# Side-chain substitutions in a nanobody against a Clostridiales transcriptional regulator

The target is a winged helix-turn-helix transcriptional regulator from Clostridiales bacterium.

Target sequence: MDNQMLRKASRMLKTMADPTRLRILLVLGEGEISVKELCEQLGMEQSAISHQLSVLRRERLVTSRRQGRNSLYAPCDHHIYTLIDQVREHVEEL

Starting nanobody, numbered sequentially: QVQLQESGGGLVQPGGSLRLSCAASGDVSKIFSSGWYRQSPGKQRELVATIFVFGLKFHVYSVKGRFTISRENAKNAWYLQMNSLKPEDTGVYYCHARDFSGERSWGQGTQVTVSS

A model of the two together, with the target as the first chain:
Amino acid sequence: MDNQMLRKASRMLKTMADPTRLRILLVLGEGEISVKELCEQLGMEQSAISHQLSVLRRERLVTSRRQGRNSLYAPCDHHIYTLIDQVREHVEEL
Amino acid sequence: QVQLQESGGGLVQPGGSLRLSCAASGDVSKIFSSGWYRQSPGKQRELVATIFVFGLKFHVYSVKGRFTISRENAKNAWYLQMNSLKPEDTGVYYCHARDFSGERSWGQGTQVTVSS
């Protein structure tokens, strides 16, 4: 049981550690955004962004919903931004 | 509880330049992203540019190459340098911040008018 939880935690951290996925999470902190807008903000191809979003969604870091013909993405919860704040604080430590 | 104050708006001819400033006070160490939104007459408020923690910047396509966001951490301030202004850039510009708790803060808005 403890090993299973540790593996889940490790997998989540590995998923967040990728620079591209971290940039996606930062942009999503502004609220719901379409794949098109993510591509524009990050300067990336739609297939690459879609792949990264599928990884993030599988690990339950982001959610999506359909609005008309668009898929809108958002963070699953607020916890990851608290974690990012602690990482920022540590990196800025003198 | 971040308080924001804009300055630098005004009237300018097409092709001109303006620099908007936003001063932040309060819990400024918790700022996750800093940015600018604008609202043109009869339209919804839209994102113009954002600077995130770790230095990631974004400018919407319509202003890319003309507008530049920057942040001065020592002063808890960020700026929007607006060059090659067009009549469609006319609107009320709001500085915006989001903290790590998810709380949003807005300035009062500053009018930018580009007259043809």

All structures and outcomes here are computed, so every ranking is a prediction of binding and not a measurement.

## Phe54Leu

Phe54, in the nanobody's CDR2, rests against target Ile84 and Arg88. With leucine there, the variant ranks worse than the parent sequence, the best design so far. No reliable binding mode emerges, perhaps because leucine cannot replace the ring's broad face.

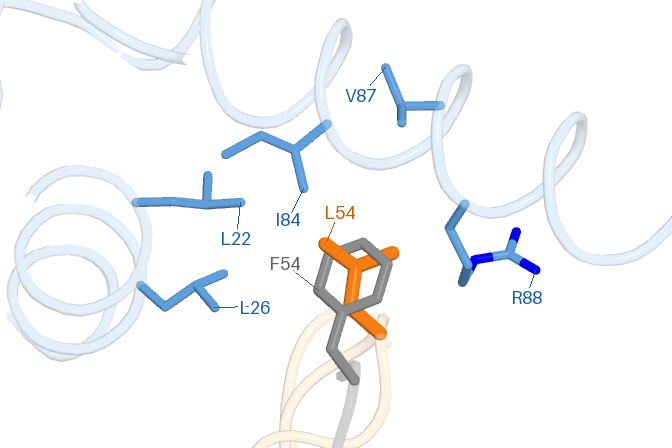
Phe54Leu beside target Ile84 and Arg88, with the old side chain gray, the new one orange and target residues blue. Only one of the repeated predictions is pictured each time, with dashes for its possible hydrogen bonds; the text goes by what most predictions agree on, which may be fewer bonds.

## Phe32Leu, Phe58Asp and Phe100Tyr

Phe32 (CDR1) contacts target Leu26, Gly29 and Tyr81; Phe58 (CDR2) meets Gln41; and Phe100 (CDR3) covers Tyr81, Ile84, Asp85 and Arg88. Replacing them together ranks far worse. The complex cannot be modelled with confidence, and no single substitution can be blamed.

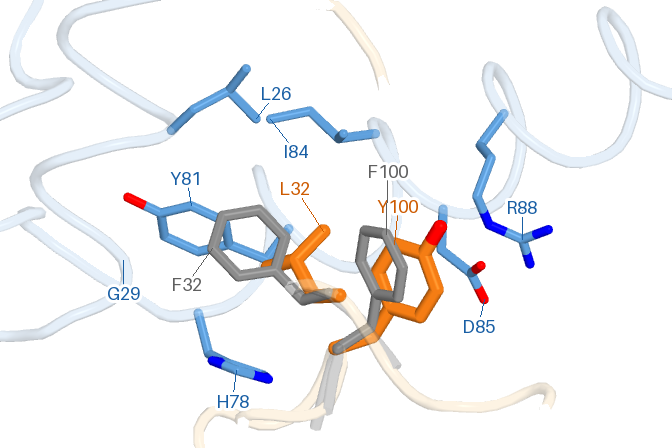
Phe100Tyr and Phe32Leu, overlaid on the parent's pose, near target Leu26, Tyr81, Ile84 and Asp85.

## Ser29Glu, Phe32Thr and Arg98Asn

Ser29 (CDR1) makes a backbone hydrogen bond to target Arg88, and Phe32 lies against Leu26, Gly29 and Tyr81. Arg98 (CDR3) bonds to the target's Gly29 backbone and touches Glu30. The ranking is essentially unchanged, and the parent stays.

The nanobody now docks differently. Its Glu29 has no lasting partner, Thr32 hydrogen-bonds to target His78 and touches Thr82, and Asn98 leans on His78. The tie therefore says little about the original contacts.

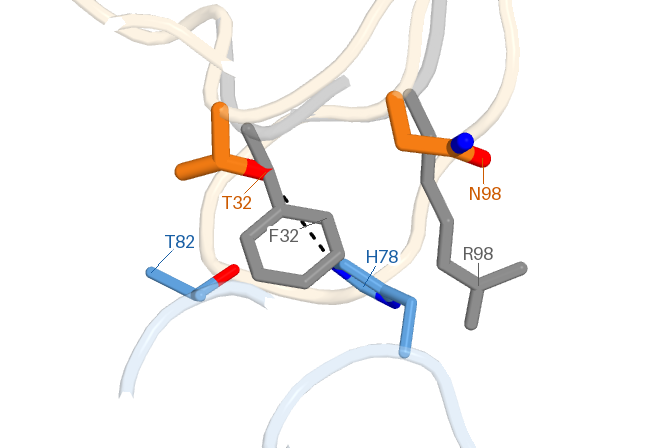
Phe32Thr and Arg98Asn near target His78 and Thr82, with the parent overlaid on the new pose.

## Phe32Leu, Phe54Leu and Ser101Arg

Phe32 adjoins target Leu26, Gly29 and Tyr81, and Phe54 adjoins Ile84 and Arg88, while Ser101 (CDR3) has no regular partner. This combination ranks worse and yields no dependable pose. Phe54Leu, already unfavorable alone, may be explanation enough.

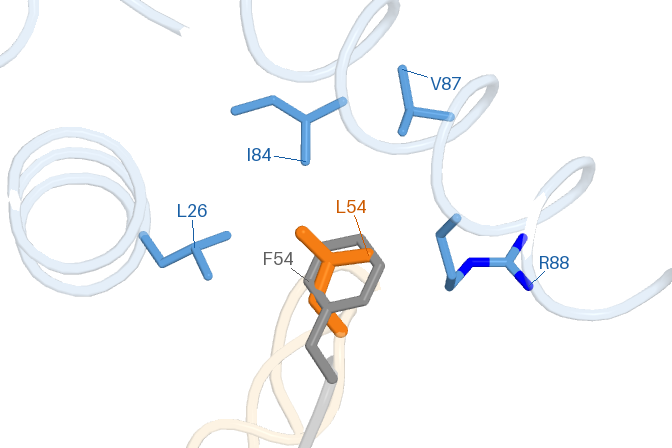
Phe54Leu near target Leu26, Ile84, Val87 and Arg88.

## Phe100Arg

The nanobody's Phe100 spans Tyr81, Ile84, Asp85 and Arg88 on a target helix. Arginine in its place ranks far worse, and the docking becomes uncertain. Although it could pair with Asp85, it probably suits neither the nonpolar Ile84 nor the positive Arg88.

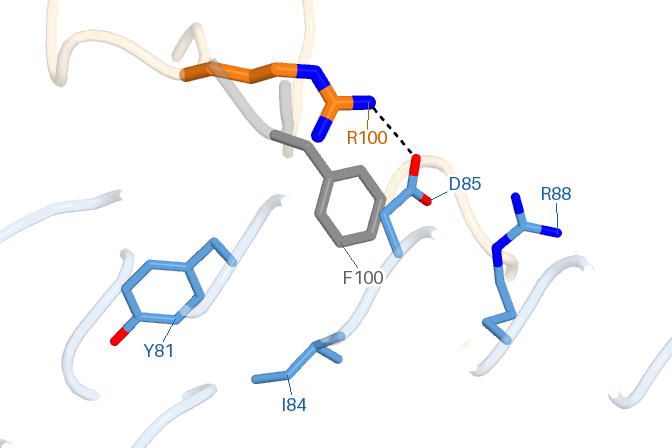
Phe100Arg beside target Tyr81, Ile84, Asp85 and Arg88.

## Lys57Ile, Arg98Lys and Gly102Leu

Neither Lys57 (CDR2) nor Gly102 (CDR3) consistently reaches the target, whereas Arg98 engages its Gly29 and Glu30. The variant ranks better and becomes the parent.

Leu102 settles against target Gly29, His78 and Tyr81, Lys98 hydrogen-bonds to the backbones of Gly29 and Glu30, and Ile57 grazes Gln41. Nanobody Tyr37, His96 and Phe58 also gain contacts, the first two with Glu30 and the last with Ile33. Added nonpolar burial and hydrogen bonding could both help, but their contributions cannot be separated.

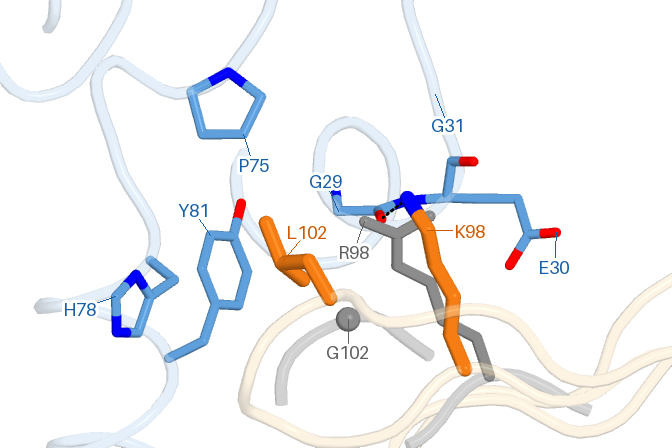
Arg98Lys and Gly102Leu near target Gly29, Glu30, His78 and Tyr81.

## Phe58Thr

In the new parent, Phe58 touches target Val27, Ile33 and Gln41. Threonine here ranks far better and is carried forward. It both contacts and hydrogen-bonds to Gln41, while nanobody Leu56 now reaches target Leu42. A compact polar side chain seems to suit the glutamine and let CDR2 seat more closely.

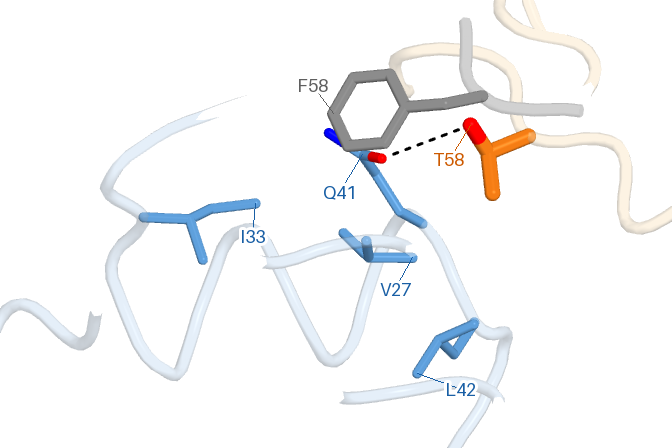
Phe58Thr among target Val27, Ile33, Gln41 and Leu42.

## Phe100Trp

Phe100 now sits on target Ile84, Asp85 and Arg88. Enlarging it to tryptophan gives a variant that ranks far worse. The indole touches Tyr81 and Ile84 and hydrogen-bonds to Asp85, but leaves Arg88, and nanobody Lys30 loses its salt bridge to Asp85. The larger ring probably fits this site poorly despite the new bond.

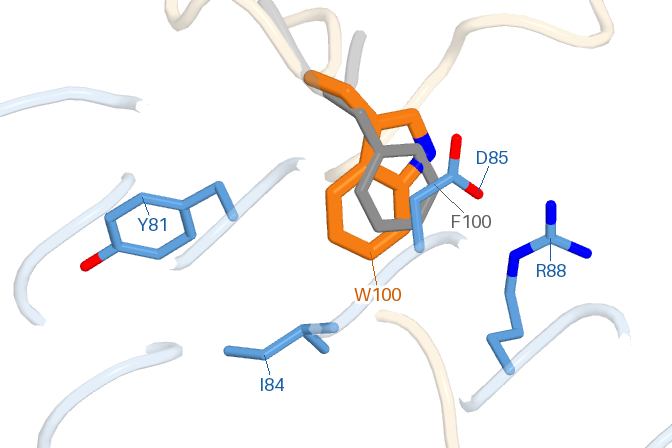
Phe100Trp beside target Tyr81, Ile84, Asp85 and Arg88.

## Ser101Arg

The nanobody's Ser101 has no persistent contact with the target. With arginine, the ranking holds about level, and the parent is retained. The new side chain only brushes target His78, suggesting a peripheral position.

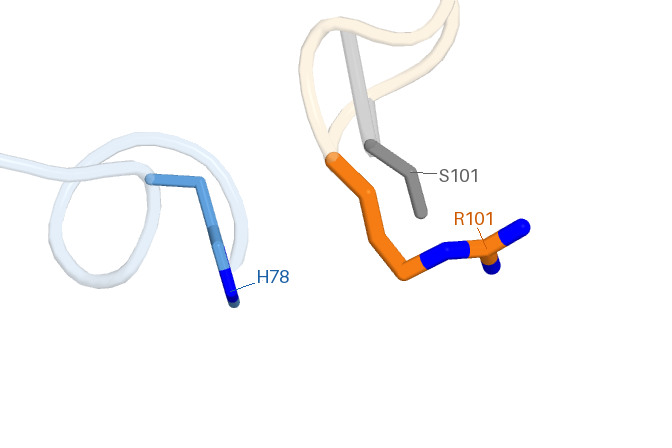
Ser101Arg near target His78.

## Leu56Ala

Leu56, in CDR2, nestles among target Arg23, Leu26 and Leu42. Trimmed to alanine, it leaves the design ranking far worse. Only a faint contact with Leu26 remains, and nanobody Arg104 loses a salt bridge to target Glu30. Leucine's nonpolar bulk is probably needed to fill this space.

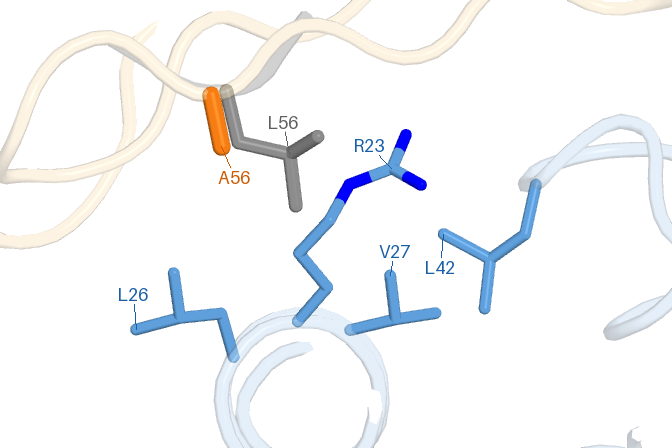
Leu56Ala among target Arg23, Leu26, Val27 and Leu42.

## Ser33Lys

Ser33, in CDR1, hydrogen-bonds to target Glu30. The lysine variant ranks far worse. It forms a salt bridge with Glu30, but nanobody Tyr37 and His96 lose their hydrogen bonds to that residue, and Lys98 no longer rests against it. The long side chain appears to disrupt a network worth more than the charge pair.

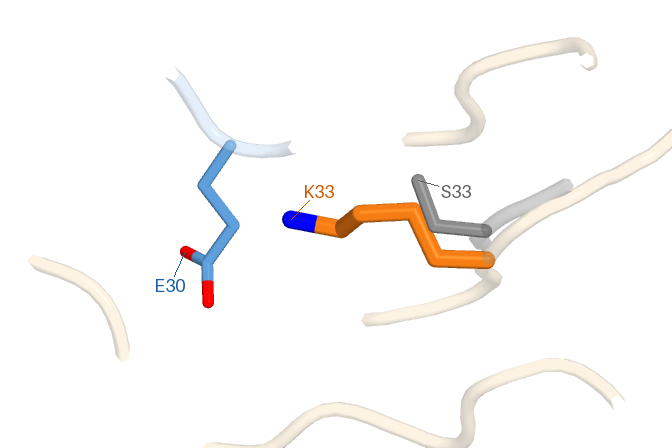
Ser33Lys beside target Glu30.

## Leu56Asp, Thr58Gly and Phe100Arg

Leu56 contacts target Arg23, Leu26 and Leu42, Thr58 bonds to Gln41, and Phe100 covers Ile84, Asp85 and Arg88. Together the substitutions rank far worse, with no trustworthy model of the complex. Phe100Arg was very costly alone in an earlier parent, so the effect of the others is unresolved.

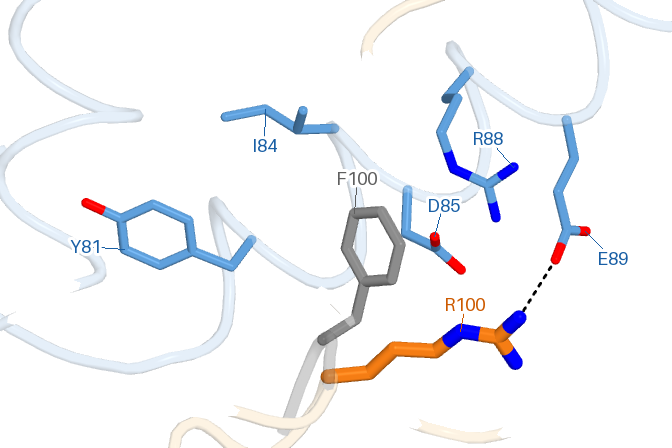
Phe100Arg near target Tyr81, Ile84, Asp85 and Arg88.

## Ser29Gln, Thr50Asn and Val53Ile

Ser29 skims target Arg88; in CDR2, Thr50 skims Glu30 and Val53 leans on Arg88. This variant ranks worse. Gln29 remains marginal, Asn50 hydrogen-bonds to target Glu30, and Ile53 adds a contact with Leu26. These apparent gains do not explain the decline.

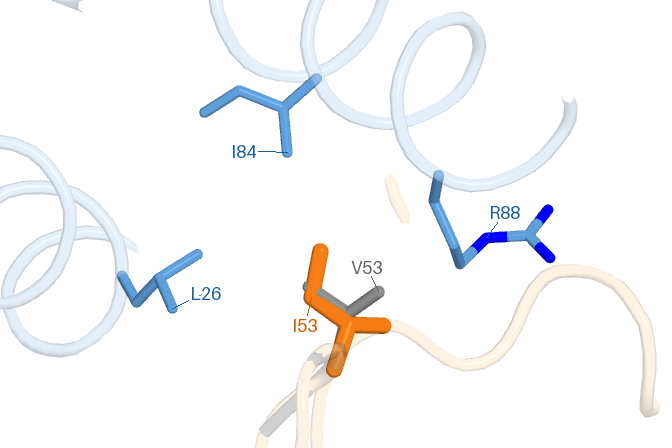
Val53Ile near target Leu26, Ile84 and Arg88.

## Leu56Glu, His96Arg and Phe100Asn

Leu56 lies among target Arg23, Leu26 and Leu42, His96 (CDR3) hydrogen-bonds to Glu30, and Phe100 rests on Ile84, Asp85 and Arg88. The resulting design ranks far worse.

Glu56 and Arg96 form salt bridges with target Arg23 and Glu30, respectively, and Asn100 hydrogen-bonds to Thr82 and Asp85. However, position 56 leaves both target leucines, and position 100 leaves Ile84 and Arg88. Polar bonds, which must compete with water, plausibly fail to repay the lost packing.

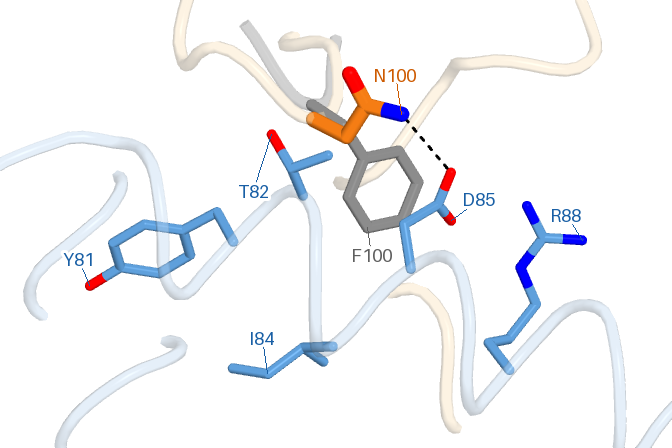
Phe100Asn near target Thr82, Ile84, Asp85 and Arg88.

## Phe100His

This substitution again replaces the ring that covers target Ile84, Asp85 and Arg88. It ranks worse. Histidine hydrogen-bonds to Thr82 and still touches Asp85, but gives up Ile84 and Arg88, and nanobody Lys30 loses its salt bridge. A smaller, polar ring seems an inadequate match for this surface.

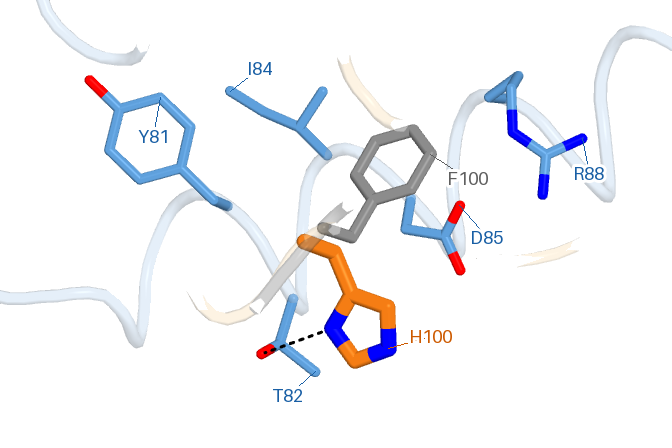
Phe100His beside target Thr82, Ile84, Asp85 and Arg88.

## Thr58Asn

The nanobody's Thr58 touches and hydrogen-bonds to target Gln41. Asparagine ranks far worse. It keeps both interactions, but nanobody Leu56 loses target Leu42, a contact also absent with Phe58. Threonine's shape may therefore matter through the way it positions the loop.

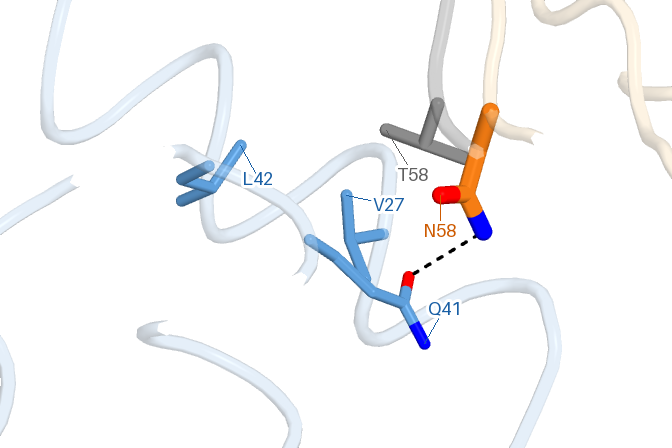
Thr58Asn near target Val27, Gln41 and Leu42.

## Phe52His

Phe52, in CDR2, lies across target Leu26, Val27 and Glu30. With histidine, the design ranks far worse. The new ring hydrogen-bonds to the Leu26 backbone and still touches Leu26 and Val27, but not Glu30. This largely nonpolar patch probably prefers the larger, more hydrophobic phenyl ring.

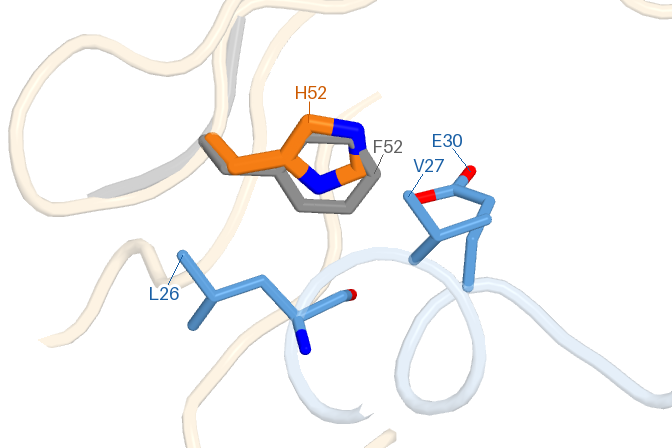
Phe52His beside target Leu26, Val27 and Glu30.

## Ile31Tyr

Ile31, in CDR1, makes no sustained contact with the target. The tyrosine variant ranks better and becomes the parent. Tyr31 also stays clear of the target, but nanobody Lys30 trades its salt bridge with Asp85 for packing against Arg88, and Val53 reaches target Leu26. The benefit is presumably indirect, perhaps through loop shape.

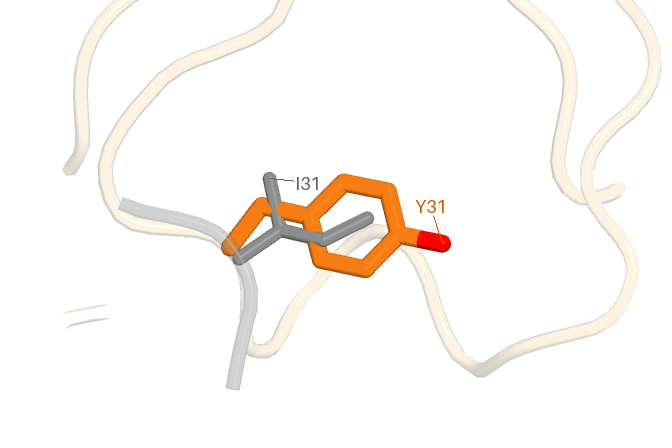
Ile31Tyr, with no target residue close enough to be drawn.

## What the predictions favor

The best design carries Ile31Tyr, Lys57Ile, Phe58Thr, Arg98Lys and Gly102Leu. It ranks far better than the start, and its interface is modelled with confidence.

Final sequence: QVQLQESGGGLVQPGGSLRLSCAASGDVSKYFSSGWYRQSPGKQRELVATIFVFGLITHVYSVKGRFTISRENAKNAWYLQMNSLKPEDTGVYYCHAKDFSLERSWGQGTQVTVSS

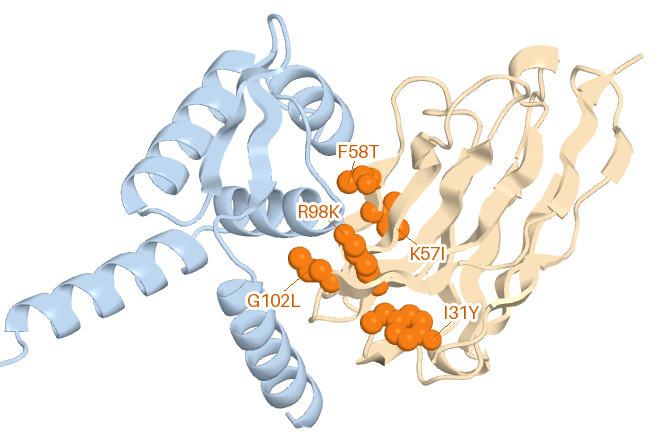
The final complex, with the target pale blue, the nanobody pale orange and side chains that differ from the start as orange spheres.

The predictions favor well-fitted nonpolar side chains along the target's helices. Nanobody Phe52 covers target Leu26 and Val27, Phe54 and Phe100 meet Ile84 and Arg88, and Leu56 fills the space by Arg23, Leu26 and Leu42. Nanobody Phe32 and Leu102 add packing around target Gly29 and Tyr81, although neither is tested alone.

Polar contacts appear to need the right size and shape. Target Gln41 is best served by threonine at nanobody position 58. Target Glu30 takes hydrogen bonds from the small Ser33, framework Tyr37, Lys98 and Arg104, the last also forming a salt bridge.

The predictions argue against shrinking the nanobody's Phe54 or Leu56, enlarging Phe100, crowding Ser33's site with lysine, or trading nonpolar packing for polar groups. On this target, an extra hydrogen bond or salt bridge is not expected to help when it displaces a close-fitting contact.